Nanobody variants against a DUF1579 domain-containing protein

A tyrosine in a glycine-rich loop marked the binding site on the target, a DUF1579 domain-containing protein. All structures and outcomes below were predicted by computation, and none was tested in the laboratory.

Target sequence: MTTTLALPPQHVEQMARLARFHRNVRWTGTIQPGSYGPGSPALTTIGEARYRTIQNGLWILGEHEQDVYLTDGTFVRHTQLHWIAGWDPETGEYQASTADSEGHFTFLTGHIAGRLLTFDSIGHPRLRTRLFWHVADAETMTWRTEVSVEGGPYELVERNVCTTL

Starting nanobody: QVQLQESGGGLVQAGGSLRLSCTTSGRTSHFYQYSWFRQAPGEEREFVGAIFDESGSPYYADSVKGRFTISRDNAKNTFYLQMNSLKTEDTAVYYCAAQELFFYQFDEDPEYWGQGTQVTVSS

Residues were numbered sequentially along each chain, not by an antibody scheme. Each step altered the baseline, the best nanobody so far, and was judged against it.

Step 1 changed Phe52 to Arg in CDR2, where the ring had rested against target Tyr36 and Val76. The predicted effect on binding was a large reduction. No reliable pose emerged, probably because a flexible, charged side chain suited this hydrophobic patch poorly.

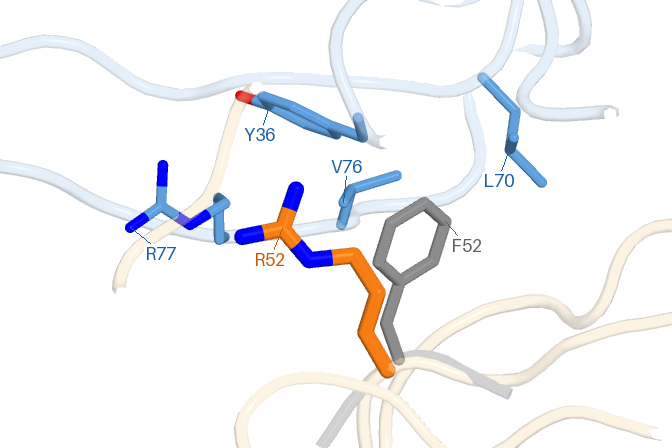
Phe52 to Arg, overlaid on the baseline pose near target Tyr36 and Val76, with the old side chain gray, the new one orange and target residues blue. Dashes in these pictures mark polar contacts in a single prediction; only those that persist from model to model count as bonds in the text.

Step 2 changed Tyr59 to Glu in CDR2, replacing a ring that lay along target Gly39, Ser40 and Pro41. Modeling suggested that the binder lost much of its affinity. Its placement became uncertain, plausibly because a carboxylate could not reproduce aromatic packing on the loop.

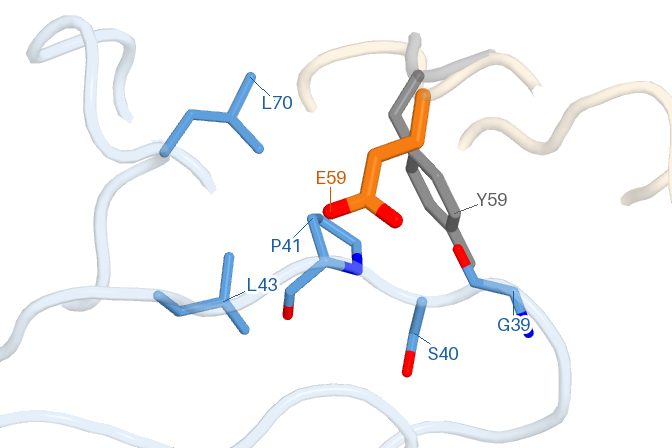
Tyr59 to Glu, overlaid on the baseline pose near target Gly39, Ser40 and Pro41.

Step 3 changed Tyr104 to Phe in CDR3. The tyrosine had contacted target Thr145, Val147 and Val157 and hydrogen-bonded to Glu158. The predicted grip tightened, and this variant became the baseline. Phenylalanine kept the Thr145 and Val157 contacts without the hydrogen bond, suggesting that this largely nonpolar surface did not repay the cost of burying a hydroxyl.

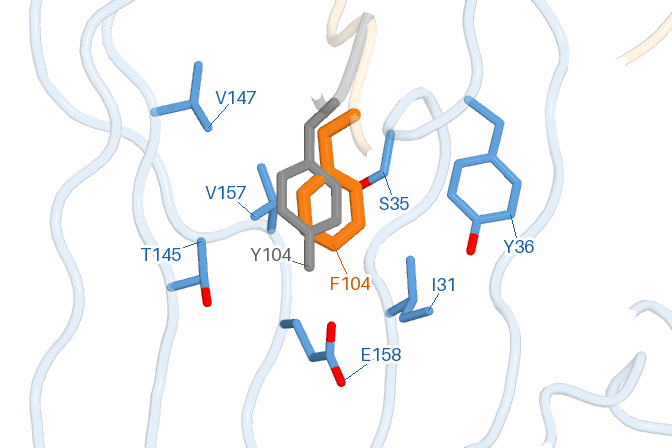
Tyr104 to Phe, with target Thr145, Val147, Val157 and Glu158.

Step 4 combined Tyr32 to Met in CDR1 with Phe102 to Leu in CDR3. The tyrosine had leaned on target Tyr36, while the phenylalanine had only grazed target His104. The pair was computed to destabilize binding. In a shifted pose, the leucine packed against His104, but the methionine found no stable partner and framework contacts with target Pro38 disappeared. Neither substitution could be blamed individually.

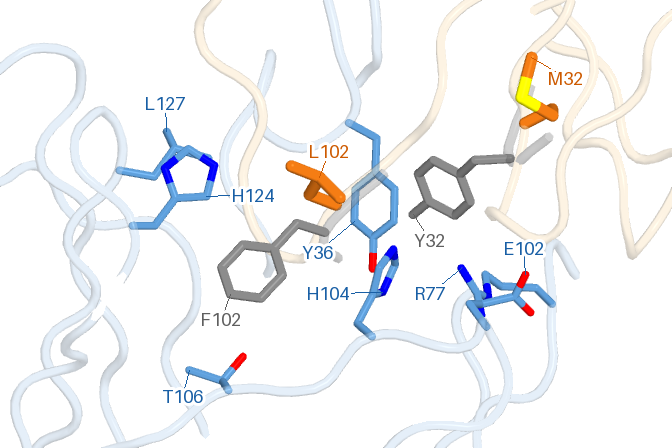
Tyr32 to Met and Phe102 to Leu, with target Tyr36 and His104.

Step 5 paired Glu54 to Val in CDR2 with Gln105 to Ile in CDR3. The glutamate had touched target Arg77 and hydrogen-bonded to the His78 backbone, and the glutamine had shared a backbone hydrogen bond with target Ser35. The expected effect on binding was a large reduction, with no dependable pose. Losing the glutamate's polar contacts may have contributed, but the substitutions were not separated.

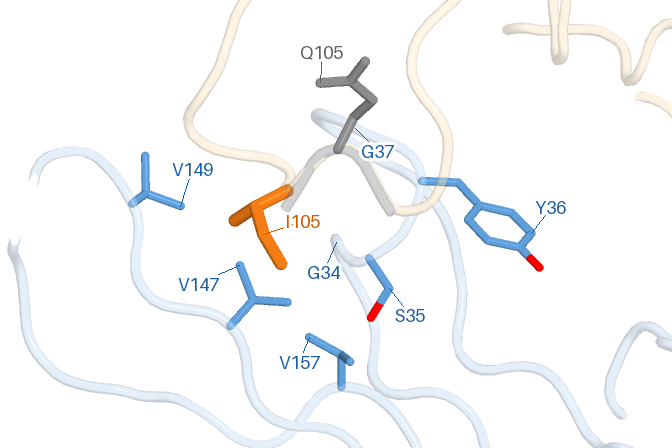
Gln105 to Ile, overlaid on the baseline pose near target Gly34, Ser35 and Tyr36.

Step 6 changed Phe52 to His at the contact with target Tyr36 and Val76. Modeling indicated a severe loss of affinity. The binder could not be placed reliably, suggesting that a smaller, more polar ring was an inadequate replacement.

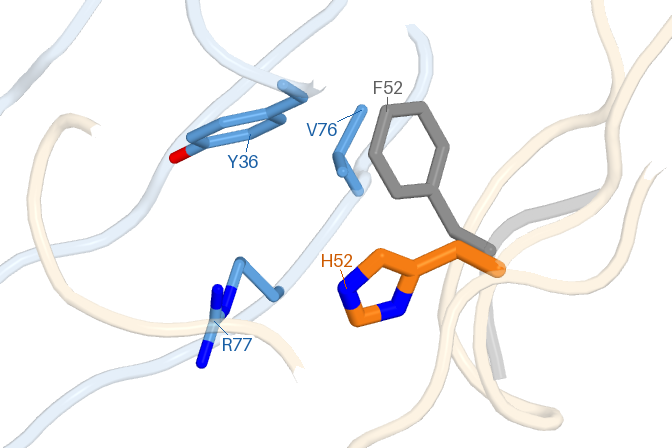
Phe52 to His, overlaid on the baseline pose near target Tyr36, Val76 and Arg77.

Step 7 changed Ser55 to Phe in CDR2. The serine had nestled against target Phe75 and Val76, hydrogen-bonding to their backbone. The modeled grip loosened, and no clear pose remained. Phenylalanine lacked the hydroxyl and was probably too bulky for so close an approach.

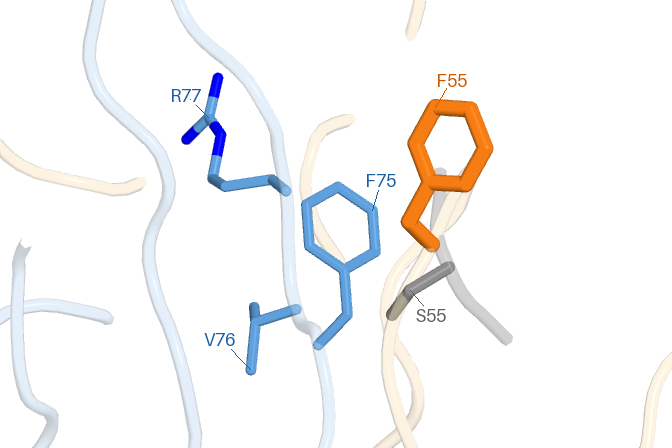
Ser55 to Phe, overlaid on the baseline pose near target Phe75 and Val76.

Step 8 changed Tyr59 to Asp, removing the ring from target Gly39, Ser40 and Pro41. The substitution was predicted to be strongly destabilizing for binding. As with glutamate, the pose was unresolved, consistent with this loop preferring a broad, uncharged surface to an acid.

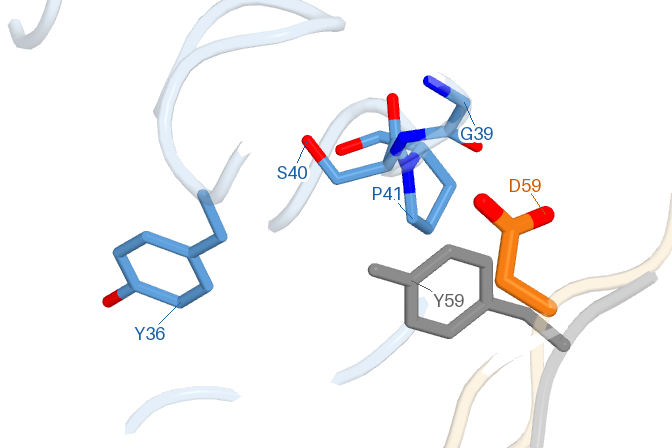
Tyr59 to Asp, overlaid on the baseline pose near target Gly39, Ser40 and Pro41.

Step 9 changed Phe52 to Val opposite target Tyr36 and Val76. The computed effect on binding was a large reduction, without a trustworthy pose. Together with arginine and histidine, valine suggested that this position needed both the size and the nonpolar character of phenylalanine.

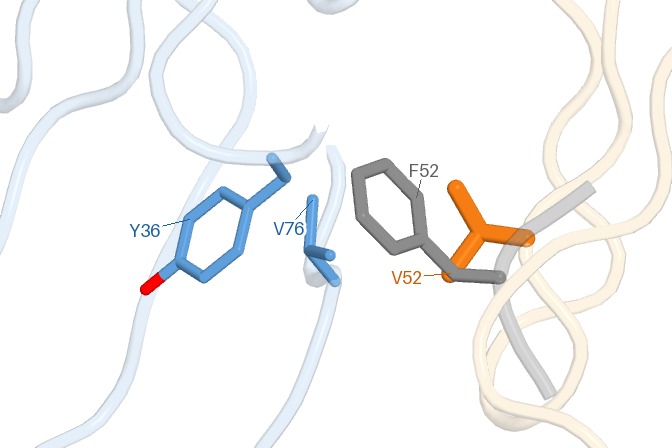
Phe52 to Val, with target Tyr36 and Val76.

Step 10 changed Phe106 to Gly in CDR3. The phenylalanine had contacted target Gly34, Glu155 and Val157 and shared a backbone hydrogen bond with Ser35. Modeling suggested that affinity fell sharply. No convincing pose was found, perhaps because glycine both removed the packing surface and made CDR3 more flexible.

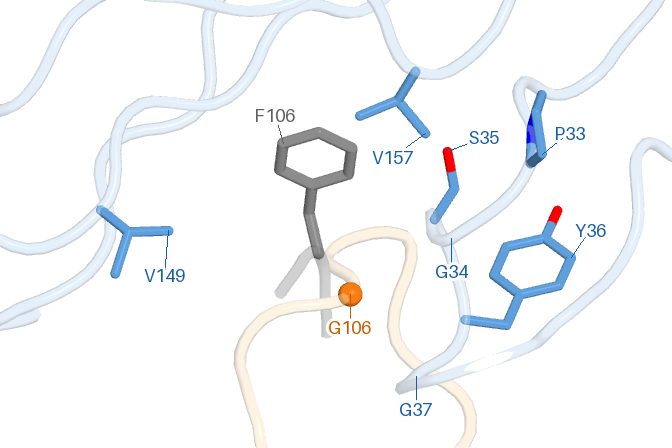
Phe106 to Gly, with target Gly34, Ser35 and Val157.

Step 11 combined Phe31 to His in CDR1 with Ser57 to Val in CDR2. The phenylalanine had lacked a consistent partner, while the serine had hydrogen-bonded to the backbone of target Phe75. The predicted grip tightened, and both substitutions entered the baseline. The histidine packed against and hydrogen-bonded to target Glu102, and the valine brushed target Leu70, Thr74 and Phe75. The pose shifted, bringing binder His30 against target His104 and breaking several hydrogen bonds to the target backbone. The new Glu102 bond may have helped, although neither substitution was tried alone.

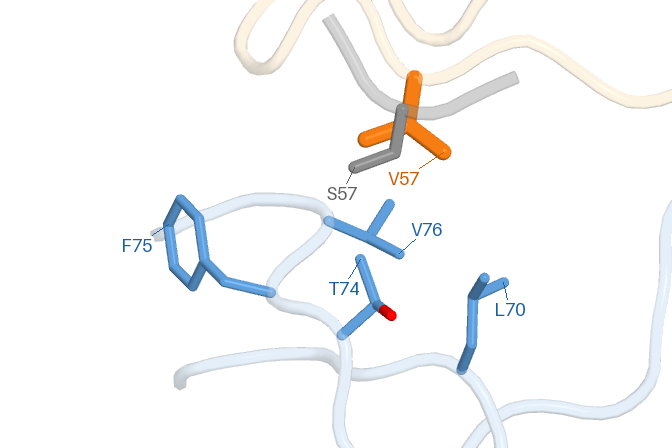
Ser57 to Val, with target Leu70, Thr74 and Phe75.

Step 12 changed Asp107 to Ala in CDR3, where the aspartate had only skimmed target Gly34, Ser35, Val149 and Val157. The substitution was computed to be roughly neutral for binding and was not kept. Alanine formed a backbone hydrogen bond with Ser35, and binder Phe106 reached Val149. The acidic side chain apparently contributed little in this baseline.

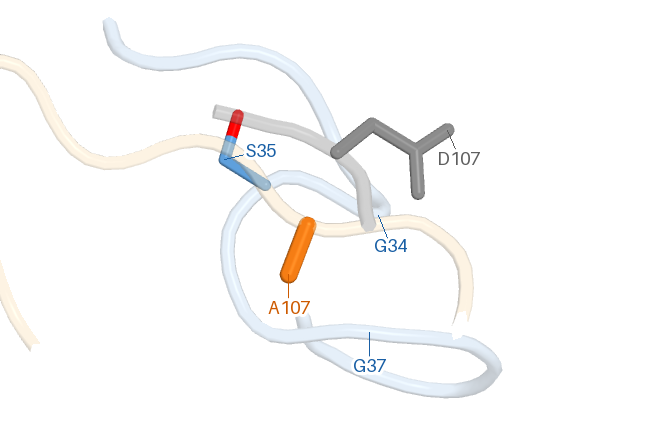
Asp107 to Ala, with target Gly34, Ser35 and Gly37.

Step 13 paired Phe52 to His with Phe106 to Leu. The first ring had contacted target Tyr36, Pro41, Leu43 and Val76, and the second target Leu127 and Val147. The predicted effect on binding was a large reduction, and the pose was indeterminate. Given step 6, the histidine might have sufficed to explain this, leaving the leucine's effect unknown.

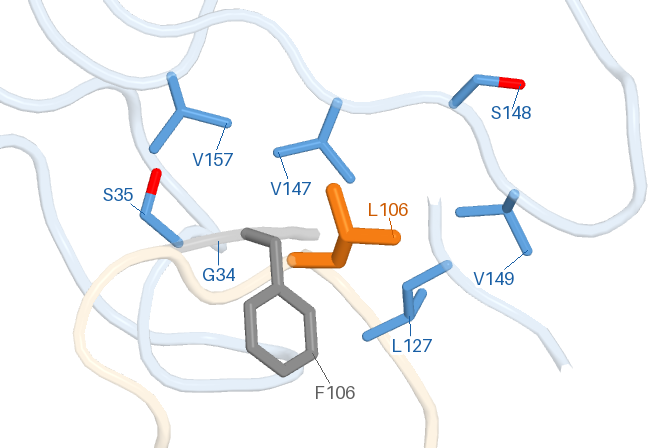
Phe106 to Leu, with target Leu127 and Val147.

Step 14 changed His30 to Gly in CDR1. The histidine had rested on target Gly103 and His104 and hydrogen-bonded to the Gly103 backbone. Modeling suggested that the binder lost affinity. Glycine made no lasting contact, and binder His31 lost its hydrogen bond to target Glu102, so His30 may also have helped position its neighbor.

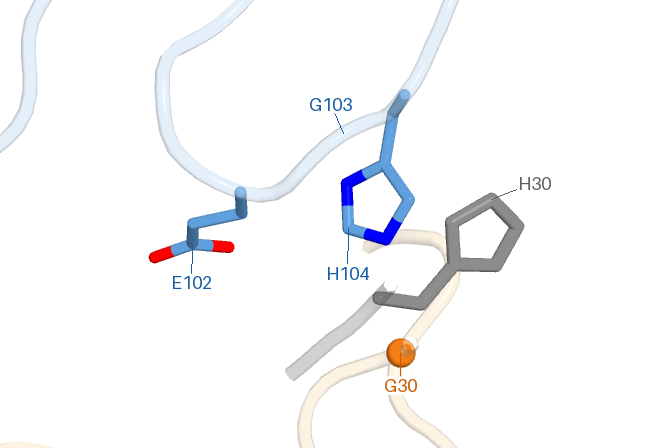
His30 to Gly, with target Glu102, Gly103 and His104.

Step 15 changed Gln33 to Ile in CDR1, where the glutamine had been in only glancing contact with target Tyr36. The modeled grip tightened, and the variant became the baseline. Isoleucine packed against Tyr36, probably offering the ring a better nonpolar partner. Binder Ser29 and His30 also gained hydrogen bonds to target His104 and Glu102, respectively, although some packing elsewhere was lost.

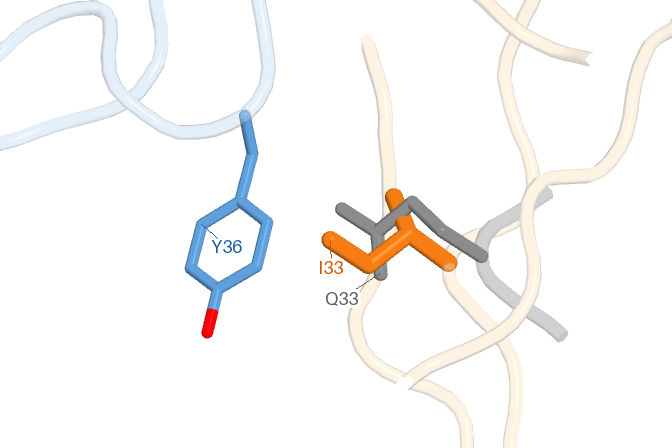
Gln33 to Ile, with target Tyr36.

Step 16 changed Leu101 to His in CDR3. The leucine had contacted target Tyr36, Arg77 and Glu102, with its backbone hydrogen-bonded to target His104. The substitution was predicted to destabilize binding. Histidine stayed against Tyr36 and hydrogen-bonded to Arg77, but the pose shifted. Its Glu102 and His104 contacts vanished, as did those of binder Ser29 and His30, which likely outweighed the new bond.

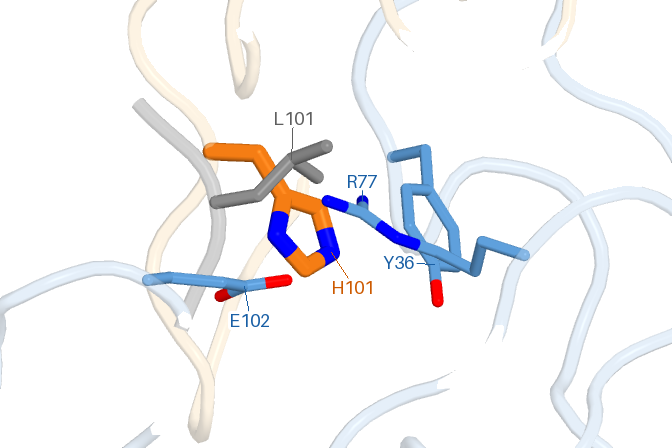
Leu101 to His, with target Tyr36, Arg77 and Glu102.

The best design was the step 15 variant, carrying Phe31 to His, Gln33 to Ile, Ser57 to Val and Tyr104 to Phe. Its predicted binding was far better than that of the start, and its interface was modeled with confidence.

Final nanobody: QVQLQESGGGLVQAGGSLRLSCTTSGRTSHHYIYSWFRQAPGEEREFVGAIFDESGVPYYADSVKGRFTISRDNAKNTFYLQMNSLKTEDTAVYYCAAQELFFFQFDEDPEYWGQGTQVTVSS

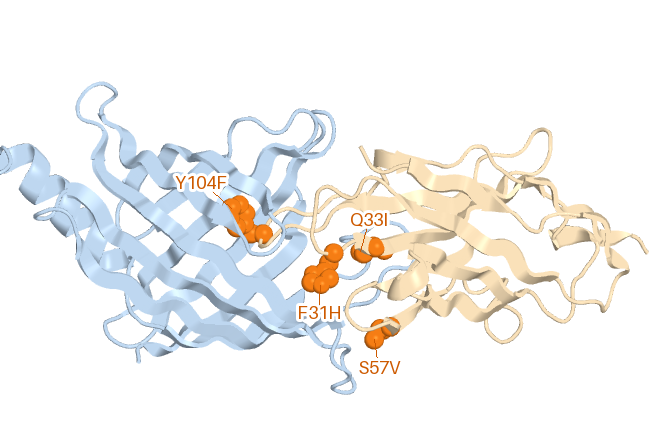
The final complex, with the target pale blue, the binder pale orange and side chains differing from the start as orange spheres.

Overall, the predictions favored nonpolar packing around target Tyr36, supplied by binder Ile33, Phe52 and Leu101, with binder Tyr59 covering the adjoining loop. They favored histidines at binder positions 30 and 31, facing target Glu102, and a small hydrogen-bonding residue at 55, beside the target Val76 backbone. Evidence for binder His31, Glu54 and Val57 came only from paired substitutions.

In CDR3, the predictions favored large hydrophobic rings. In the final model, binder Phe103 reached target Leu81 and Trp143, binder Phe104 met target Leu108 and Leu131, and binder Phe106 lay against target Ile31, Tyr36 and Val157. These partners differed from those in earlier models, so the exact placement was less certain than the preference for rings. The changes to avoid in the binder were charged, polar or smaller residues at 52, acids at 59, bulk at 55, histidine at 101, a ring hydroxyl at 104, and glycine at 30 or 106.